The starting design was an antibody Fv that sat against the strands and loops of an AbrB/MazE/SpoVT family DNA-binding domain-containing protein from Bacillaceae, mainly through CDR-H2 and CDR-L3. All structures and binding outcomes here were computed, and none was tested by experiment.

Target sequence: MTVYKRRIYNNGQIAVPKKLQKQLNFNAGDLLFIYILDKSIIIKANHDNKDLNQCYLSGNRISIPKEIRNILGITSDTPLIMGITDDKNGIFIKIEI

Starting design: VH: QVQLQESGPGLVKPSETLSLTCTVSGFLDLDYNYHWVRQAPGKGLEWLGVILGEDDADYNTPFTSRLTISVDTSKNQFSLKLSSVTAADTAVYYCARNGQNALAHWGQGTLVTVSS VL: EIVLTQSPDFQSVTPKEKVTITCRASQSVDSDLHWYQQKPDQSPKLLIKHASTLESGIPSRFSGSGSGTDFTLTINSLEAEDAATYYCQQNYGAPITFGQGTKLEIK

Backbone model:
């Protein structure tokens, strides 16, 4: 199970590895659902709740909404890990402990 | 003070892959960020990307499909491969390391010319 | 992408004059704005970090100011060795970007 260590930029952007984009068939310009589950950020192309926040994959980066960053206490100094969800349909991001 | 040195071929044919290596004096410490920046002749500075870890990097948007940046900590080196080059990729290529988030340390730069 | 626009593009200046170069960001970069000097055939050299902090070994005639979107590099009493191209750079957001450069030449 590959996890990627990283931090966000001060404006809330986070880079998504090319390998993860290919595995999940995410393409630049895609609109993705983004939400919190069990203190993790989850990013998926599809979700039953269409009222969830969404973010664009801009090039190789997404912007984590400030509301989510505030709820989880994430800043540019916060060490994070990123990987594929267990169902292999999305990305998880969580604070590295 | 850390020293950085670029190395690689100075001439690359169109459509081929440009490959460069930066050697870091002493110890390549991944607590620092290592970058590639280029400058076309007579033009400004253009950021290419930064090392985030082994086999992991962030890239400037126009280069995401053609550019790979990698690190070999056992050799204190990090590298750049830019595929499918054209004359527009002719530039001086610099490696750099941060200090307090600014690019405090730069290599000497190496000119790479893309020509038939 | 955060665009940095410098002014002027070029300036011919007399020694001992005060020189002001500006950098405007297309959106706020807080104080994550840095200044570099590049002489012909040389690598860029860090002058000012975090908008206003002078890098060690840089002469005190150089200073920086500003925050948010509007930043200034000042050279008090220009010297001949200051003929160079000057760049601002931000790392508040990705991609990391540079201004287009300001070339200073001696009259």
């Amino acid at each position: 199970m590959t996890v990627y260590k990283r931090r966000i930029y001060n404006n809330g952007q986070i880079a998504v590895p090319k390998k993860l984009q290919k595995q999940l068939n995410f393409n630049a310009g895609d609109l993705l659902f983004i939400y919190i589950l069990d203190k993790s950020i989850i990013i998926k192309a599809n979700h039953d709740n269409k009222d969830l926040n969404q973010c664009y994959l801009s090039g190789n980066r997404i912007s984590i909404p400030k509301e989510i960053r505030n709820i989880l206490g994430i800043t540019s100094d916060t060490p994070l890990i990123m990987g594929i969800t267990d169902d292999k349909n999305g990305i998880f991001i969580k604070i590295e402990i | 003070q850390v020293q950085l040195q670029e190395s690689g071929p100075g001439l690359v044919k169109p459509s081929e892959t440009l490959s460069l290596t930066c050697t870091v004096s002493g110890f390549l410490d991944l607590d620092y960020n290592y970058h590639w920046v280029r400058q076309a002749p007579g033009k400004g500075l253009e950021w290419l990307g930064v090392i985030l870890g082994e086999d992991d990097a962030d890239y400037n948007t126009p280069f995401t499909s053609r550019l790979t940046i990698s690190v070999d900590t056992s050799k204190n080196q990090f590298s750049l491969k830019l595929s499918s080059v054209t004359a527009a990729d002719t530039a001086v290529y610099y490696c750099a390391r941060n200090g307090q988030n600014a690019l405090a340390h730069w290599g000497q730069g190496t000119l790479v010319t893309v020509s038939s | 992408e955060i665009v940095l626009t410098q002014s002027p593009d070029f300036q011919s200046v007399t020694p001992k004059e005060k020189v002001t170069i500006t950098c405007r960001a297309s959106q706020s970069v807080d104080s994550d704005l840095h200044w570099y000097q590049q002489k012909p055939d040389q690598s860029p050299k860090l002058l000012i970090k975090h908008a206003s902090t002078l890098e060690s070994g840089i002469p005190s005639r150089f200073s920086g100011s500003g925050s948010g979107t509007d930043f200034t590099l000042t050279i008090n009493s220009l010297e001949a060795e200051d003929a160079a191209t000057y760049y601002c750079q931000q790392n508040y957001g990705a991609p990391i970007t540079f201004g287009q450069g300001t070339k200073l030449e001696i009259k």

Residues were numbered sequentially along each chain. Heavy-chain Asp56 packed against target Tyr4 and formed a salt bridge with Arg6. Heavy-chain Asp58 paired with target Arg61, hydrogen-bonded to Tyr9 and Asn60, and lay against Tyr9 and Ala15. Heavy-chain Tyr59, Thr64 and Leu67 met target Lys18. Light-chain Asp32 and Tyr92 engaged the target loop carrying Asn10 and Asn11, while light-chain Ala94 contacted target Tyr9, Gln13 and Arg61. Each design was made from and compared with the reference, meaning the best design so far.

Design 1, heavy-chain Asp56Met/Tyr59His, came out far behind in the prediction. It could not be placed reliably on the target, so its contacts were unknown. Methionine could not replace the salt bridge to target Arg6, a plausible cost, although histidine may also have fitted less well against target Lys18.

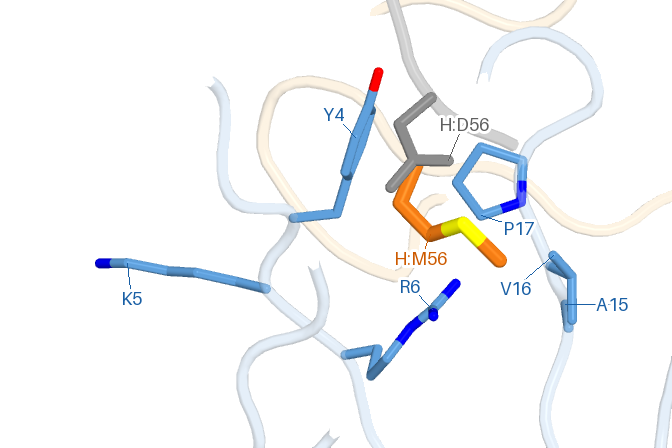
Heavy-chain Asp56Met near target Tyr4 and Arg6, with the old side chain in gray, the new one in orange and target residues in blue. These views use one predicted model apiece and draw its polar contacts as dashes; the text follows the consensus of the predictions, so the two can differ.

With heavy-chain Tyr59Phe and light-chain Tyr92Phe in design 2, predicted binding was essentially unchanged. Heavy-chain Phe59 still rested on target Lys18 and kept the backbone hydrogen bond to Arg61. Light-chain Phe92 retained the packing and backbone pairing with target Asn10 and Asn11. Neither hydroxyl appeared necessary, but the reference kept both tyrosines.

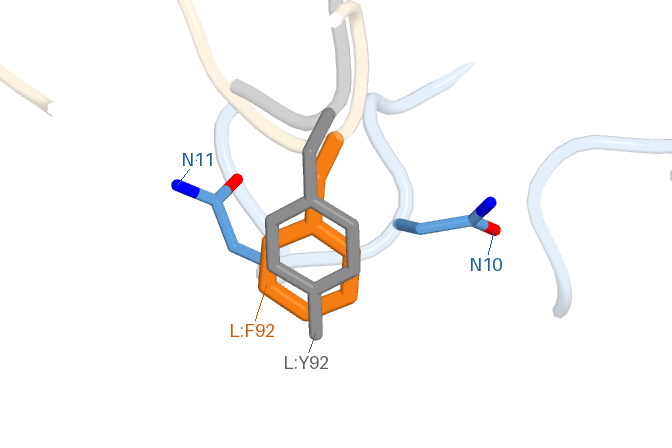
Light-chain Tyr92Phe beside target Asn10 and Asn11.

Heavy-chain Leu52Ile/Asp58Ser, design 3, was predicted to impair binding severely, and no dependable complex emerged. Leu52 had only grazed the target, whereas Asp58 had made a salt bridge and hydrogen bonds. Removing the charge opposite target Arg61 seemed the likelier cause, though the changes were not separated.

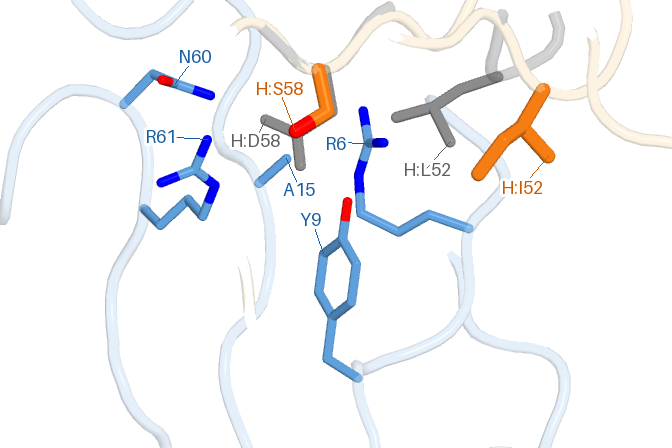
Heavy-chain Leu52Ile/Asp58Ser overlaid on the reference pose, near target Arg6, Tyr9 and Arg61.

Design 4 carried light-chain Tyr92Val/Ala94Thr, and its predicted affinity was much lower. Its position on the target was uncertain. Valine removed the ring beside target Asn10 and Asn11, and branched threonine may have crowded the space that alanine had occupied against target Tyr9 and Arg61.

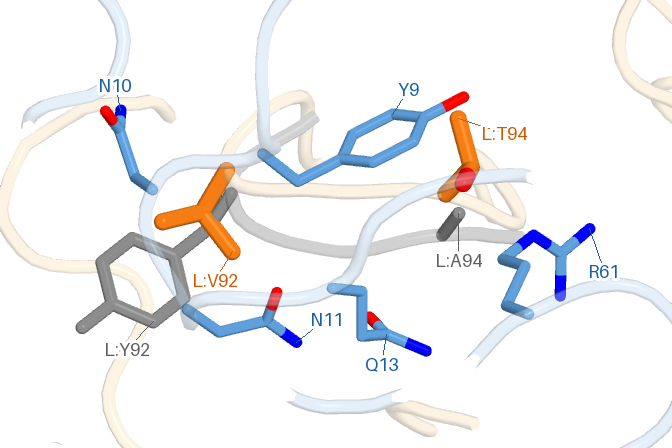
Light-chain Tyr92Val/Ala94Thr overlaid on the reference pose, near target Tyr9, Asn10, Asn11 and Arg61.

In design 5, heavy-chain Leu52Phe/Asp56Tyr greatly reduced predicted binding. The model gave no trustworthy arrangement from which to read new contacts. The acid that had paired with target Arg6 was gone, and two aromatic rings may have been too bulky for that stretch of strand.

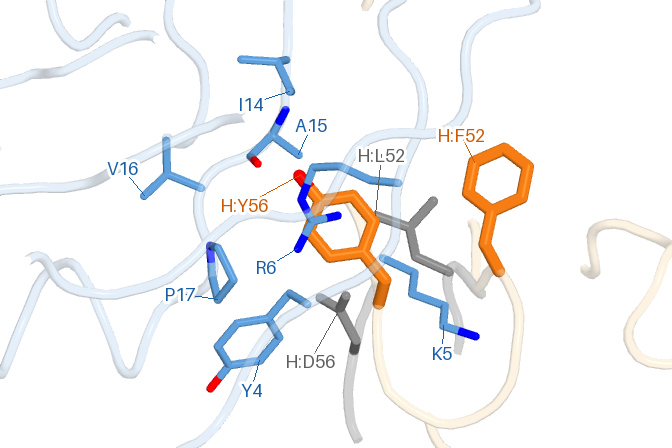
Heavy-chain Leu52Phe/Asp56Tyr superimposed on the reference pose, near target Tyr4, Arg6 and Ala15.

Heavy-chain Asp58Thr/Tyr59Asn put design 6 far behind in the prediction, with its docking unresolved. Threonine, like serine earlier, offered a hydroxyl but no charge to match target Arg61. Asparagine also gave up the ring that had lain against target Lys18, so either loss could have been responsible.

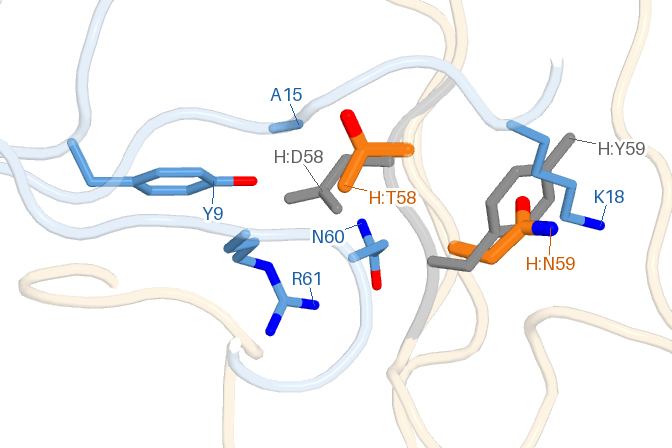
Heavy-chain Asp58Thr/Tyr59Asn overlaid on the reference pose, near target Lys18, Asn60 and Arg61.

Design 7 combined heavy-chain Leu52Ile with light-chain Pro95Leu and had much lower predicted affinity. No reliable placement was found. Both original residues had made only glancing contacts, which did not explain so large an effect. Proline restricts the backbone and may have held CDR-L3 in shape, but the isoleucine could not be excluded as a cause.

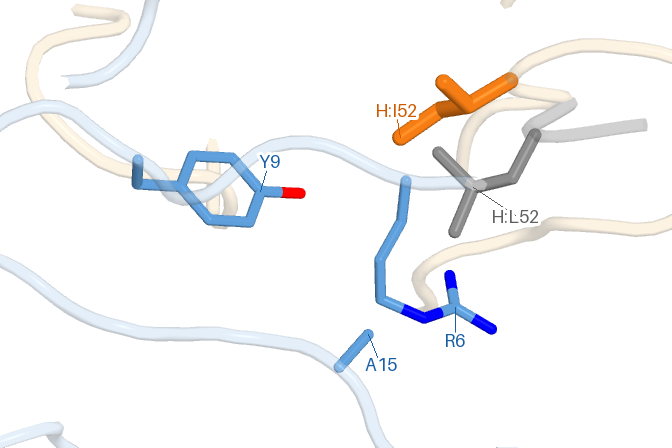
Heavy-chain Leu52Ile superimposed on the reference pose, near target Arg6, Tyr9 and Ala15.

Light-chain Ala94Ser/Pro95Leu, design 8, was predicted to impair binding greatly, and its binding geometry remained uncertain. Serine added polarity where alanine had packed against target Tyr9 and Arg61. The proline had merely brushed target Arg61, so any cost of replacing it more probably arose from loop shape.

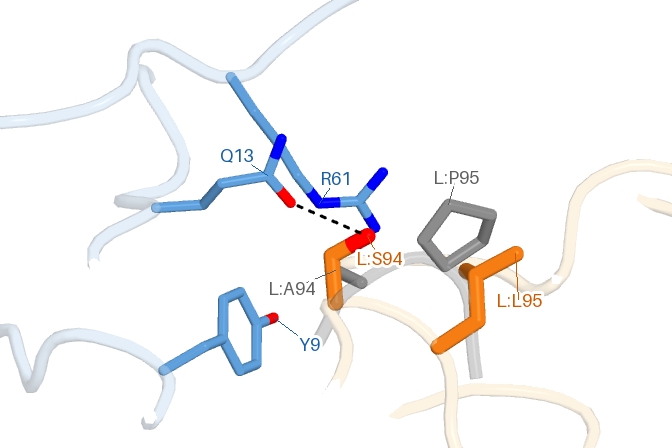
Light-chain Ala94Ser/Pro95Leu beside target Tyr9, Gln13 and Arg61.

Design 9, heavy-chain Asn33Tyr/Asn101Arg, came out ahead in the prediction and became the reference. Neither asparagine had made steady contact with the target. Tyr33 in CDR-H1 now just reached target Arg7, and Arg101 in CDR-H3 lightly touched target Asn10 and Ser76. The longer side chains may have extended the interface, although such faint contacts explained the gain only partly and singled out neither change.

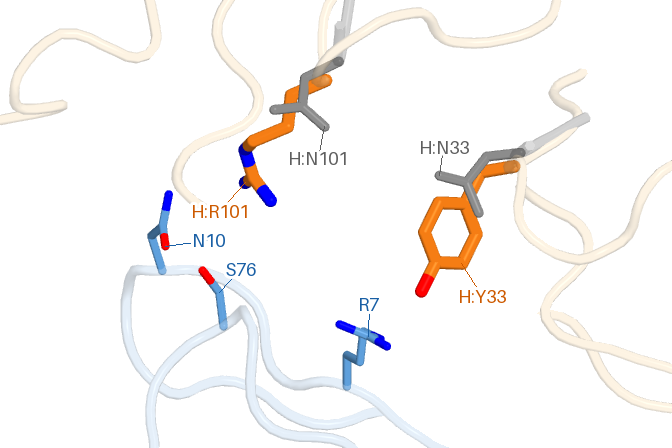
Heavy-chain Asn33Tyr/Asn101Arg near target Arg7, Asn10 and Ser76.

With heavy-chain Asp56Tyr and light-chain Asn91Val in design 10, predicted binding was sharply reduced. Heavy-chain Tyr56 lay against target Arg6 but lost the salt bridge and the packing with Tyr4. Light-chain Val91 grazed target Tyr9, as asparagine had. Nearby, heavy-chain Asp58 gained packing with target Tyr9 but lost its hydrogen bond to Asn60, and heavy-chain Tyr59 no longer rested on target Lys18. This suggested that packing against the arginine was a poor substitute for pairing with its charge.

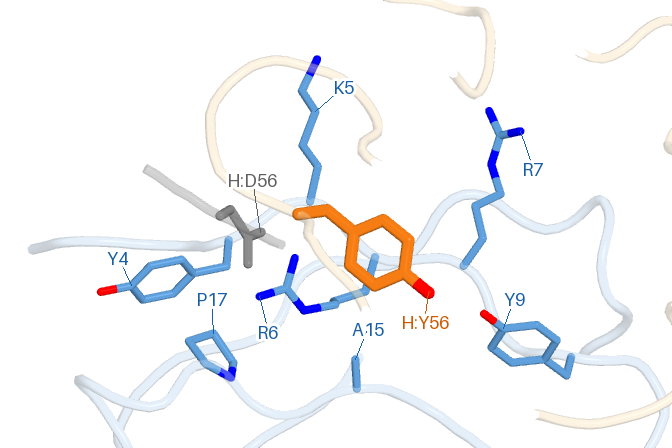
Heavy-chain Asp56Tyr beside target Tyr4, Arg6 and their neighbours.

For design 11, light-chain Tyr92Ser/Gly93Asn, predicted affinity was far lower. Ser92 kept the backbone pairing with target Asn10 and added a hydrogen bond to it, but lost the pairing with Asn11 and the packing against both. Asn93 did pack against target Asn11. However, the hydrogen bonds from light-chain Asp32 to target Asn10 and from light-chain Ala94 to target Gln13 disappeared, suggesting that the whole patch was seated less well.

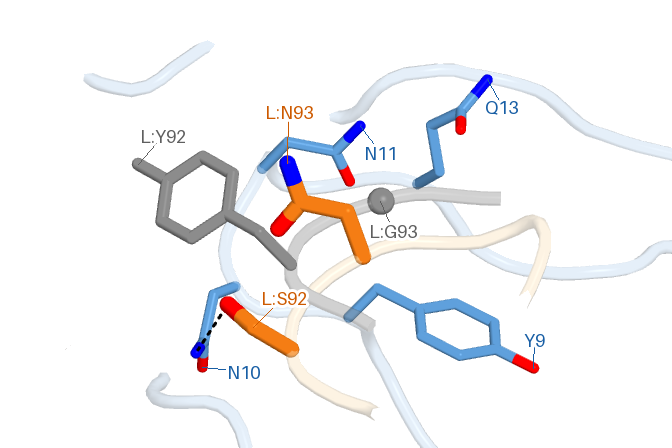
Light-chain Tyr92Ser/Gly93Asn beside target Tyr9, Asn10, Asn11 and Gln13.

Heavy-chain Asp56Val with light-chain Tyr92Lys left design 12 far behind in the prediction, without a well-defined complex. Valine could not form the salt bridge to target Arg6, and flexible lysine lacked the flat surface that had met target Asn10 and Asn11. Both losses may have contributed.

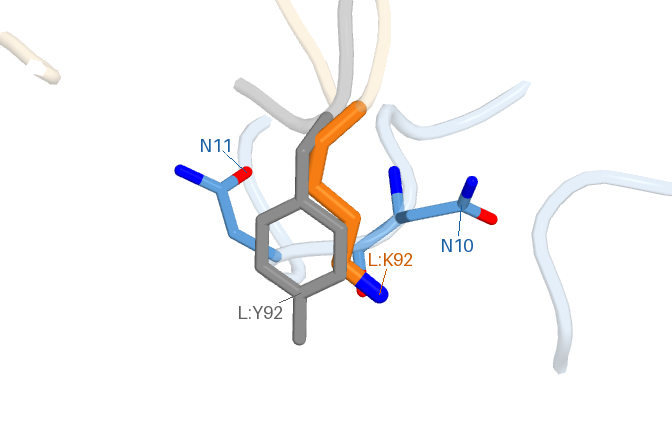
Light-chain Tyr92Lys overlaid on the reference pose, beside target Asn10 and Asn11.

Design 13, light-chain Gly93Ile/Ala94Phe, was predicted to impair binding severely and could not be docked with confidence. Glycine had skimmed target Tyr9, Asn11 and Gln13, and the alanine backbone had hydrogen-bonded to Gln13. Two large side chains probably prevented so close an approach.

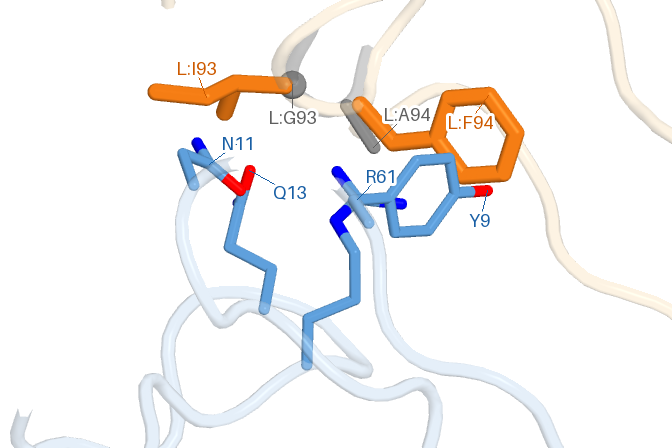
Light-chain Gly93Ile/Ala94Phe superimposed on the reference pose, near target Tyr9, Asn11, Gln13 and Arg61.

Design 14 combined heavy-chain Asn98Glu with light-chain Ile96Leu, had much higher predicted affinity and became the reference. Neither original residue had touched the target consistently. Heavy-chain Glu98 now formed a salt bridge with target Arg7, and heavy-chain Tyr33 and Leu52 packed against that same arginine. Light-chain Leu96 settled against target Tyr9, which lost its hydrogen bond to heavy-chain Asp58. The glutamate may have held the arginine where its neighbours could enclose it, while leucine's different branching may have suited the tyrosine ring. Their separate contributions were not established.

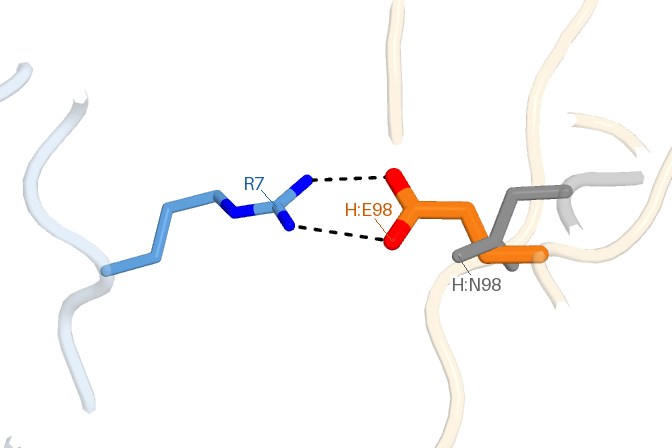
Heavy-chain Asn98Glu beside target Arg7.

Light-chain Ser31Thr/Glu55Val, design 15, left predicted binding about the same and was not carried forward. Neither position made a lasting target contact before or after the change, consistent with both lying outside the interface.

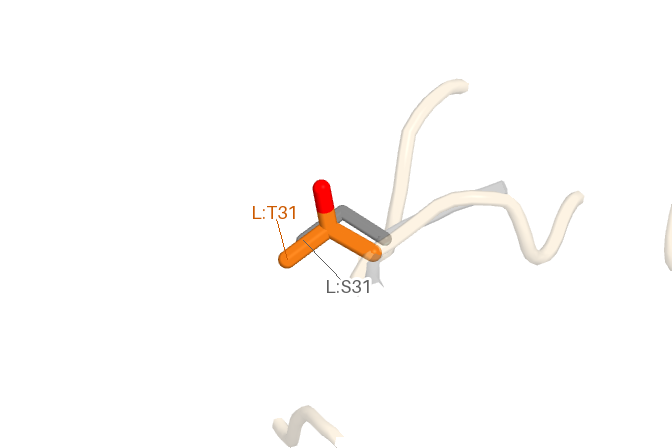
Light-chain Ser31Thr, with no target residue close enough to be drawn.

The best design overall was design 14, whose predicted binding was greatly improved over the start. It carried heavy-chain Asn33Tyr/Asn98Glu/Asn101Arg and light-chain Ile96Leu. In its confidently modelled interface, heavy-chain Arg101 also hydrogen-bonded to target Ser76 and formed a salt bridge with Asp77.

Final design: VH: QVQLQESGPGLVKPSETLSLTCTVSGFLDLDYYYHWVRQAPGKGLEWLGVILGEDDADYNTPFTSRLTISVDTSKNQFSLKLSSVTAADTAVYYCAREGQRALAHWGQGTLVTVSS VL: EIVLTQSPDFQSVTPKEKVTITCRASQSVDSDLHWYQQKPDQSPKLLIKHASTLESGIPSRFSGSGSGTDFTLTINSLEAEDAATYYCQQNYGAPLTFGQGTKLEIK

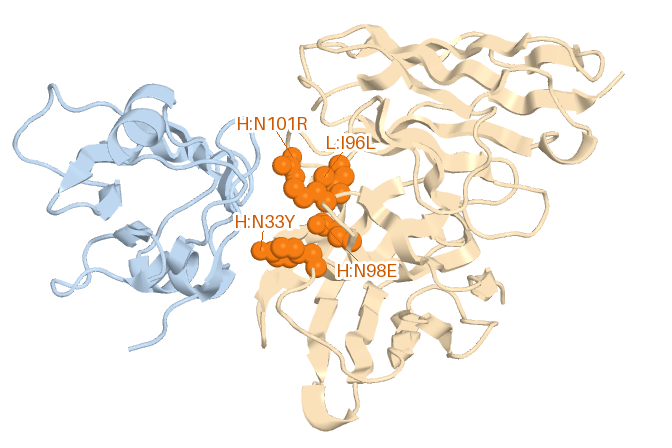
The whole final complex, with the target in pale blue, the binder in pale orange and side chains that differ from the start as orange spheres.

Overall, the predictions favored a binder that met the target's arginines with acids: heavy-chain Asp56 for Arg6, Glu98 for Arg7 and Asp58 for Arg61. The preferred interface also placed heavy-chain Tyr33 and Leu52 against target Arg7, light-chain Leu96 against target Tyr9, and a long basic side chain at heavy-chain position 101 near target Asp77. Aromatic rings, either tyrosine or phenylalanine, suited heavy-chain position 59 beside target Lys18 and light-chain position 92 beside target Asn10 and Asn11. Because changes came in pairs, these single-position preferences remained inferences. The predictions disfavored designs that neutralized heavy-chain Asp56 or Asp58, replaced either ring with a smaller or flexible side chain, or altered the compact light-chain Gly93, Ala94 and Pro95 segment.